Substitutions in a minibinder against a Thiotrichaceae host attachment protein

The target was a host attachment protein from Thiotrichaceae, or possibly one domain of it. Its binding site centered on an exposed strand, flanked by helices and loops.

Target sequence: MICYLPTNRRIDMSKIWVVVADEAKVRIFSAEKPKGTLTEIKEMTSSEATMLEQDLVSDKPGRGESNSGARKHAFEEKTSHKAQYAIRFSKEVSEYLEASLQSKSFGRLTLVAAPHFLGMLRKDLSAAIDEVVSFQLDKDLTMMTPQEIREHLPEYL

Starting sequence of the 84-residue minibinder: SLSREEKIREIAEFVRREGVKEGLKPPSTGIRFRLETPEVRVVVYVDREKKTVYLRYDGKSVERPIEELPEAIRELIEELLRRQ

Backbone model:
């Protein structure tokens, strides 16, 4: 026999995510309370951005390779692709966030990203995501500890 | 002085009075706050470099230099920024 419980107080404990990103890496954290600490729950990396950086460094050979004109052209081509990889990564991250919102994995979002990548994400994110963004910071914090990241955020998430 | 909720309502009234229905793009960067009362939800973007504030409420938006905003609104924004 189920007893009626008079606990109909609206308990809207929105699940809180904090996204910290740049063009190569996204780190996603959760907080159990608006004043709570951050727990890292997901990391996404752009393998193409990582490989491009490695290729740029490795394209400095010390041995009688082809003429310098071809090398300069190849370098310029790799550099021009960097923006395209960031665009693809932004779409991938945006798709993950949209799917997660639809599955109700979060209901409140703090969005922290390097300025250029933040602009890309804002273009890719839906109005539905925009409605749940409670705080935004245009800074690259991807290399910080959860504790250091938390100190850059409002007291109440 | 006004409470936090009263200051948030001042933002909504300011946007209702001074805002435009479309045409203003929200900033793509800067600091964003979503502020709420039981009746009101406003969005505030602060560009610290340009010292401008973009306010949105009920399908309208307005952008102003921070020094041109009503005192109650400036006080709330300064309080929010101090915690960053």
């Amino acid at each position: 026999m189920i007893c009626y419980l008079p606990t109909n107080r609206r308990i809207d404990m929105s699940k809180i995510w904090v996204v910290v990103a740049d063009e190569a890496k996204v780190r996603i954290f959760s907080a159990e309370k608006p004043k709570g600490t951050l727990t890292e729950i997901k990391e996404m990396t752009s393998s193409e951005a990582t490989m491009l950086e490695q290729d740029l460094v490795s394209d400095k050979p010390g041995r009688g390779e082809s003429n310098s004109g071809a090398r300069k052209h190849a370098f310029e081509e790799k550099t021009s692709h960097k923006a395209q990889y960031a665009i693809r990564f932004s779409k991938e991250v945006s798709e993950y966030l949209e799917a997660s919102l639809q599955s109700k994995s979060f209901g409140r979002l703090t969005l922290v990203a390097a300025p250029h990548f933040l602009g890309m994400l804002r273009k890719d994110l839906s109005a539905a995501i925009d409605e749940v963004v409670s705080f935004q910071l245009d800074k690259d914090l991807t290399m910080m500890t959860p504790q250091e990241i938390r100190e850059h955020l409002p007291e109440y998430l | 002085s006004l409470s936090r909720e009263e200051k948030i309502r001042e933002i909504a009234e300011f946007v209702r009075r001074e805002g435009v229905k479309e045409g203003l793009k929200p900033p793509s960067t800067g600091i964003r706050f979503r502020l709420e009362t039981p009746e009101v939800r406003v969005v505030v973007y602060v560009d610290r470099e340009k010292k401008t504030v973009y306010l949105r409420y009920d399908g309208k938006s307005v952008e102003r230099p921070i020094e041109e905003l009503p005192e109650a609104i400036r006080e709330l924004i300064e309080e929010l920024l101090r915690r960053q």

All structures and outcomes described here were predicted by a model, and none was measured experimentally.

In the starting design, the binder's first strand paired with the target's backbone, binder R32 with target Q136 and binder R34 with target S134. Binder I31, F33 and Q84 gathered around target F135, while binder R32 and R56 formed salt bridges with target D130. Each new design was made from, and compared with, the best so far, called the incumbent.

1. R83→K, in the binder's second helix, was predicted to be neutral. The arginine had only grazed target L153 and E155, and the lysine made no lasting contact. Exchanging positive side chains at this margin apparently mattered little, and the starting design remained the incumbent.

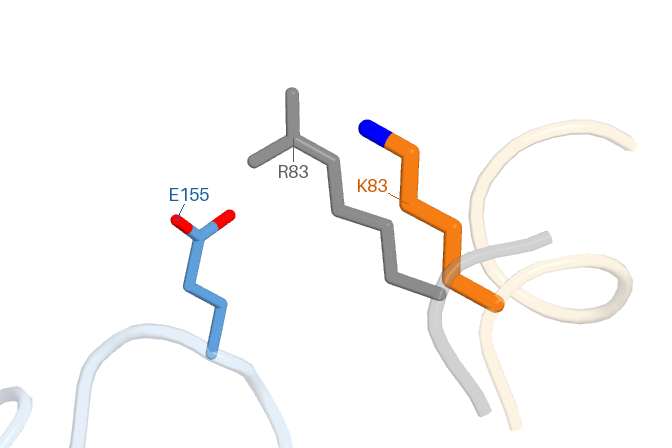
Binder R83→K is shown near target E155, with the old side chain gray, the new one orange and the target residue blue. Dashes in these pictures mark polar contacts in a single prediction; a bond that most other predictions lack is treated as absent in the text.

2. R34→T, in the first strand, was computed to be highly favorable. The arginine had hydrogen-bonded to the backbone of target E131 and lain against V132 and S134. Threonine kept the backbone pairing and packing with S134 and hydrogen-bonded to the backbone of V133. Binder R32 and R41 also gained bonds to the target backbone, at V133 and E131 respectively. A short, branched side chain that favors strands probably suited this close pairing. This design became the incumbent.

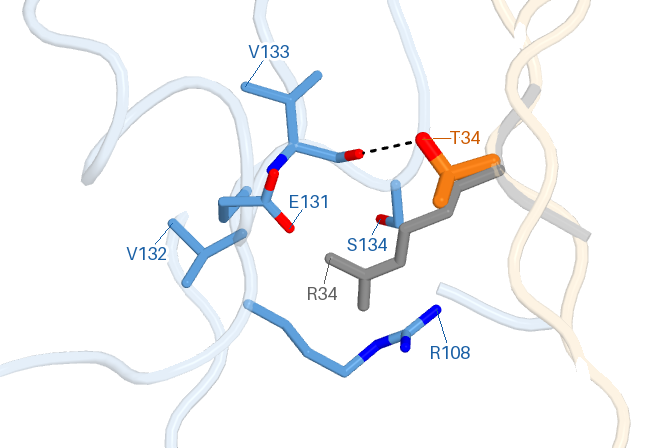
Binder R34→T is shown with target R108, E131, V132, V133 and S134.

3. Together, the loop substitutions T29→I and P38→D were predicted to be deleterious. Isoleucine kept the threonine's contact with target P115 and added L118, while position 38 had no persistent contact before or after. These contacts did not explain the loss, and neither substitution could be blamed alone. Both were dropped.

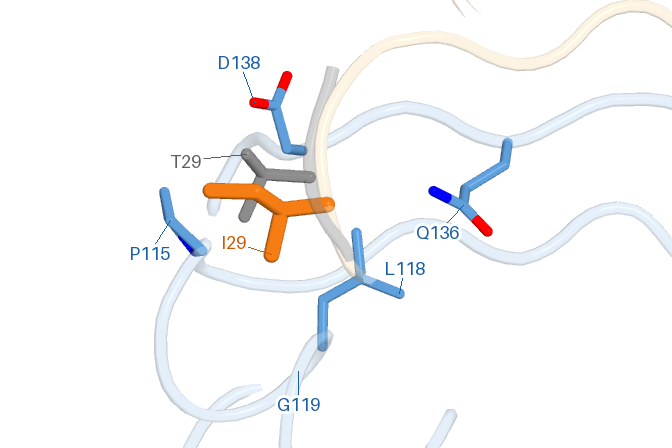
Binder T29→I is shown with target P115, L118, G119, Q136 and D138.

4. With P38→M, the design was expected to be a much weaker binder. The proline had no steady hold on the target, yet the methionine variant could not be placed reliably at all. Proline restricts the backbone and may have maintained the loop's shape, which would also fit design 3. It was retained.

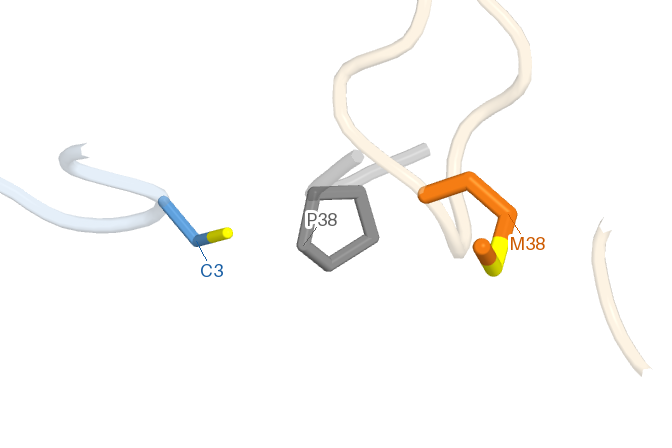
Binder P38→M is laid onto the earlier design's pose, near target C3.

5. At the binder's C-terminus, Q84→F was predicted to be beneficial. Glutamine had rested against target F135, whereas phenylalanine reached L153 and P154 as well. Neighboring binder R83 gained a hydrogen bond to the backbone of target L153. The aromatic ring probably covered this nonpolar patch better than an amide could, and F84 joined T34 in the incumbent.

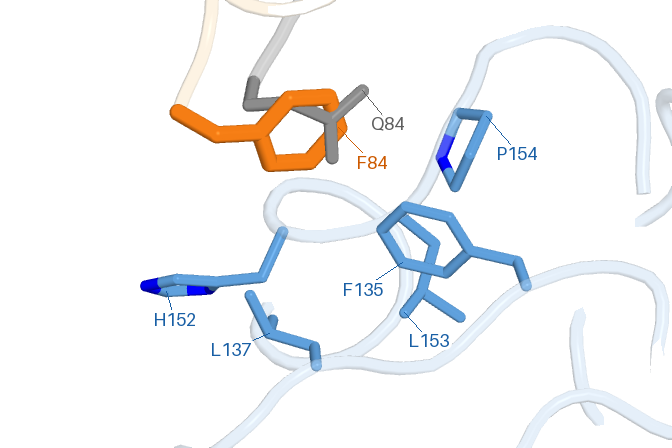
Binder Q84→F is shown with target F135, L137, H152, L153 and P154.

6. P27→S, in the loop before the first strand, was computed to be strongly unfavorable. The proline's backbone had hydrogen-bonded to target R122, and the serine variant gave no trustworthy model of the complex. Since serine offers the same carbonyl, added loop flexibility was a plausible cause. The incumbent stood.

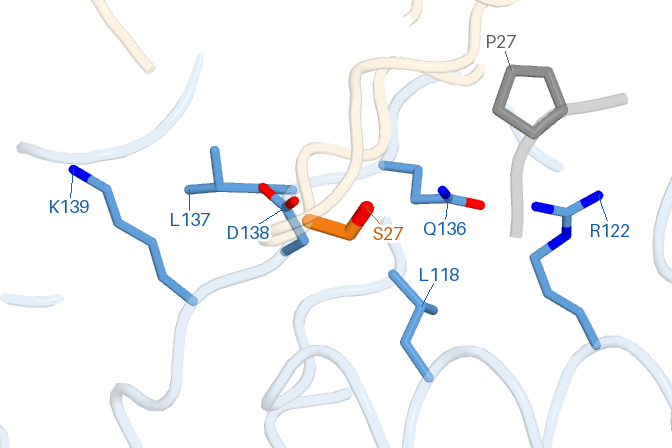
Binder P27→S is laid onto the earlier design's pose, with target L118, R122 and Q136 through K139.

7. P27→M was predicted to be severely deleterious. Again no dependable binding arrangement emerged, leaving the fate of the bond to target R122 unknown. Neither a small polar side chain nor a larger nonpolar one could replace proline, suggesting that its ring constraint mattered. P27 stayed.

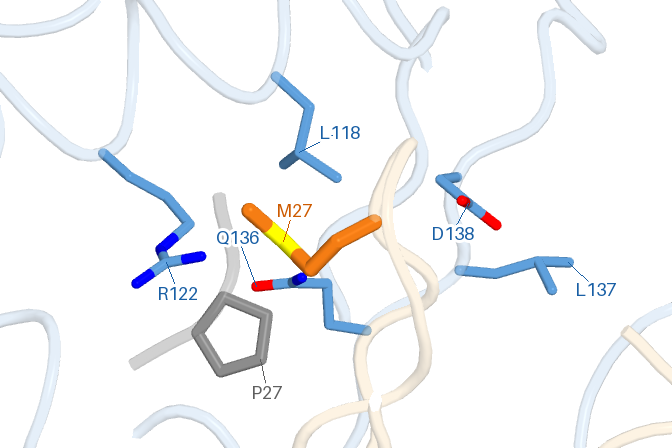
Binder P27→M is laid onto the earlier design's pose, with target L118, R122 and Q136 through D138.

8. Combining E36→D in the first strand with Y45→D in the second gave a design expected to be a stronger binder. E36 had brushed target Y4 and L5, and Y45 had leaned on target R122, but neither aspartate held a contact. The binder shifted: its T29 traded packing on target P115 for a hydrogen bond to that residue's backbone, and its R32 settled against target S134 while nearing the like-charged R122. Binder G30 lost its bond to target D138, and binder I31 left target F135. The gain may have come from this repositioning, but could not be assigned to either substitution. Both entered the incumbent.

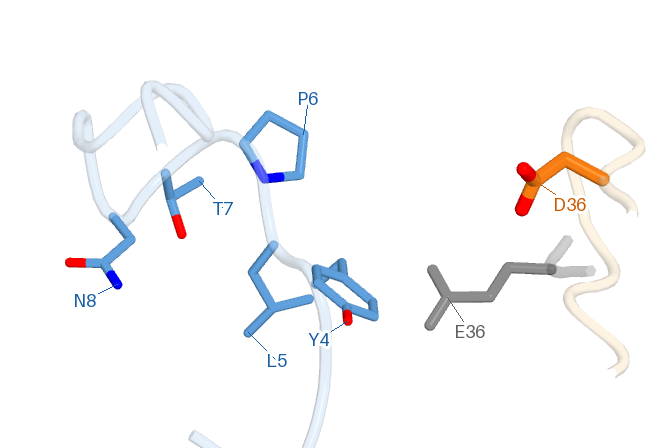
Binder E36→D is shown with target Y4, L5, P6, T7 and N8.

9. In the second strand, R41→T was predicted to be neutral. It removed a positive charge near target R108, and threonine found no stable partner. Binder F84 gained contact with target L137, while binder T29 lost its bond to target P115. These changes may have canceled, and the incumbent kept R41.

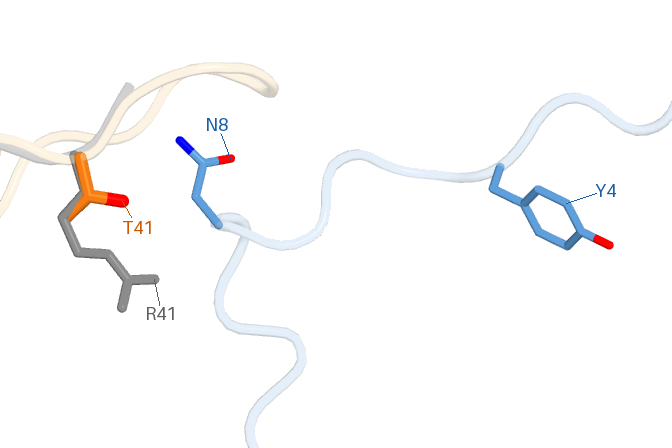
Binder R41→T is shown with target Y4 and N8.

10. R41→M, paired with R56→L in the third strand, was computed to be highly unfavorable. Methionine removed the like charge near target R108 and only skimmed target R9, while leucine gave up the salt bridge to target D130. The binder moved, its I31 regaining target F135 but its T29 and R32 losing bonds to the target backbone. Given the tolerance of R41→T, the lost salt bridge was the likelier cause, although it was not isolated. Neither substitution was kept.

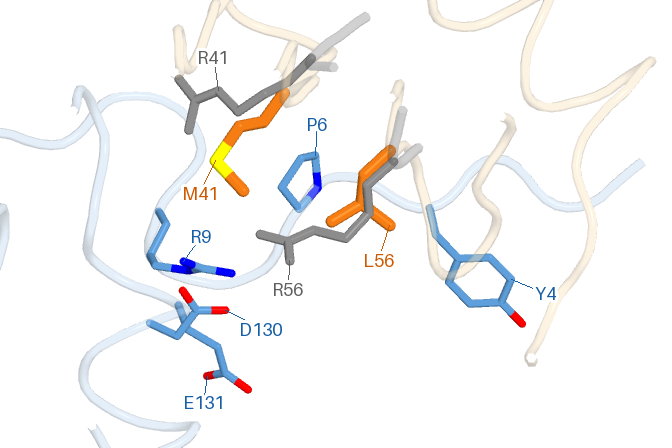
Binder R41→M and R56→L are shown with target Y4, P6, R9, D130 and E131.

11. The loop substitution S28→F left predicted binding about the same. Serine had touched target K123, and phenylalanine spread across G119 and R122 too. Extra contact with this largely charged helix surface apparently offered a nonpolar ring little net reward. The incumbent was unchanged.

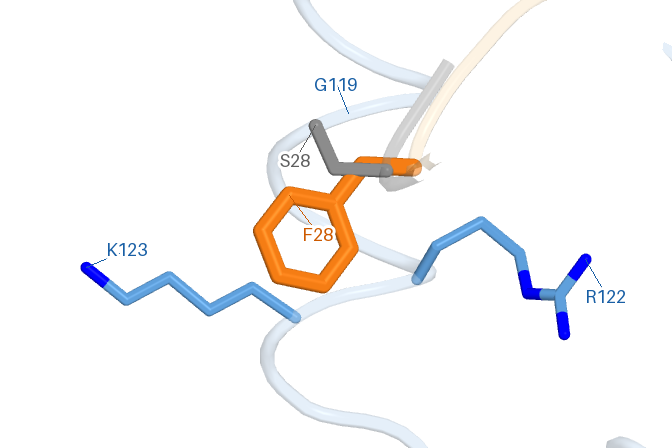
Binder S28→F is shown with target G119, R122 and K123.

12. The design carrying R32→A in the first strand and F84→Y at the terminus was expected to be a far weaker binder. Tyrosine preserved the phenylalanine's contacts. Alanine still paired with and touched target Q136, but lost the D130 salt bridge, the bonds to the D130 and V133 backbones, and the packing against V133 and S134. Binder R56 also lost its bridge to D130, and binder T34 a bond to S134. The contacts implicated R32→A, though a cost from tyrosine could not be excluded. Both were discarded.

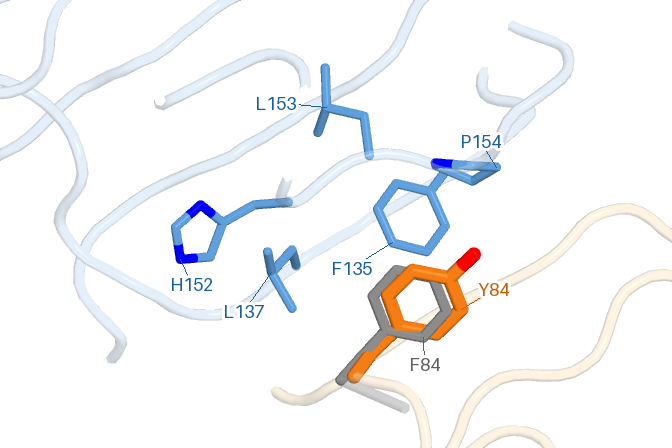
Binder F84→Y is shown with target F135, L137, H152, L153 and P154.

13. S28→G was computed to be neutral. Contact with target K123 gave way to a backbone-to-backbone hydrogen bond with target G119, and binder R32 drew away from target S134. With glycine, serine and phenylalanine faring alike, size seemed unimportant at this loop position. Serine remained.

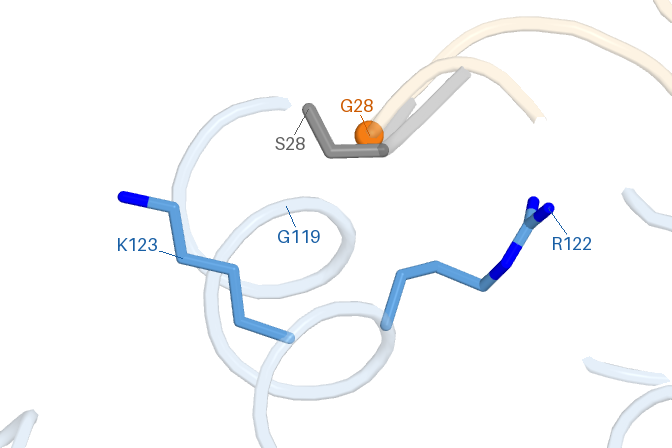
Binder S28→G is shown with target G119, R122 and K123.

14. Lengthening a second-strand side chain through D45→E was predicted to be neutral. Unlike aspartate, glutamate reached target R122 and formed a salt bridge. Binder G30 and I31 recovered their contacts with target D138 and F135, and binder T34 switched a hydrogen bond from target S134 to V133. However, binder T29 lost its bond to target P115, and binder R32 its packing on S134. The exchanges apparently balanced, and D45 was kept.

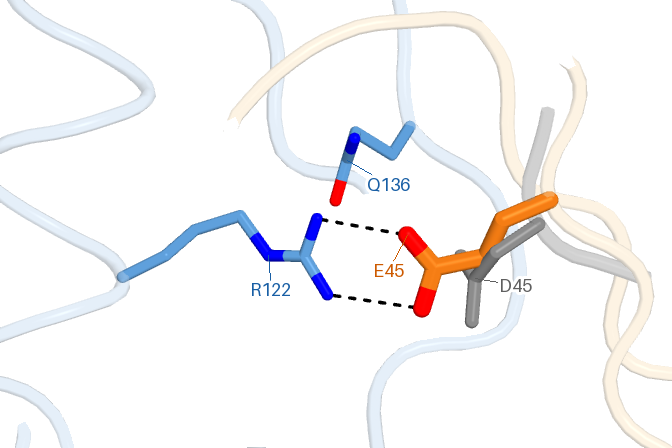
Binder D45→E is shown with target R122 and Q136.

15. Just before the first strand, G30→R was computed to be strongly unfavorable. Glycine's backbone had hydrogen-bonded to target Q136, whereas arginine lay against target D138 in a salt bridge. The binder shifted, and its T29 lost the bond to target P115. Glycine's small size or conformational freedom probably allowed a fit worth more than the new charge pair. The substitution was rejected.

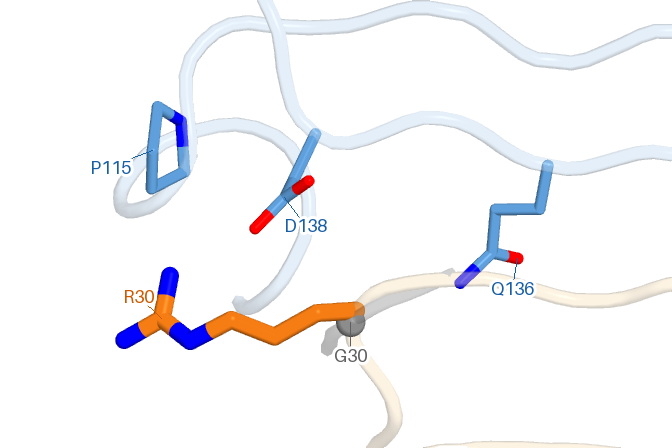
Binder G30→R is shown with target P115, Q136 and D138.

The best overall was design 8, which carried R34→T, E36→D, Y45→D and Q84→F. Its interface was modelled with confidence, and it was expected to be a far stronger binder than the starting design.

Final sequence: SLSREEKIREIAEFVRREGVKEGLKPPSTGIRFTLDTPEVRVVVDVDREKKTVYLRYDGKSVERPIEELPEAIRELIEELLRRF

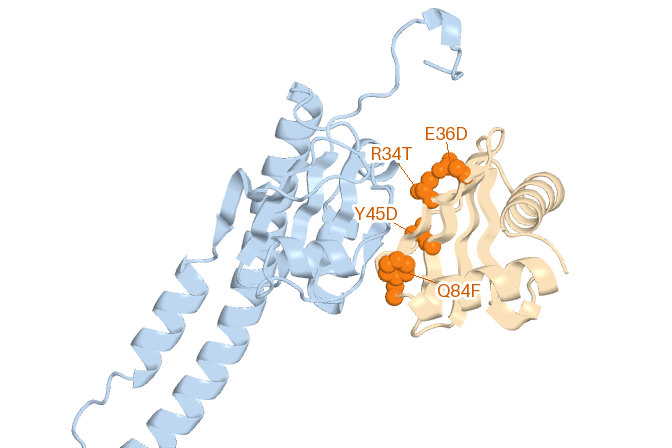
The whole final complex is shown with the target pale blue, the binder pale orange and side chains that differ from the start as orange spheres.

Against this target, the predictions favored a binder strand paired with target S134 and Q136, bearing a compact threonine at position 34 and nonpolar side chains at 31 and 33 against target L137 and F135. They also favored an aromatic residue at binder position 84 over target F135, L153 and P154. Paired substitutions supported, less directly, arginines at binder positions 32 and 56 facing target D130, and aspartates at 36 and 45 together. Binder positions 28 and 41 tolerated the single substitutions tried. The predictions argued against replacing binder P27, G30 or P38, which probably shaped the loops, and against assuming that an added salt bridge or broader contact would suffice to improve a design.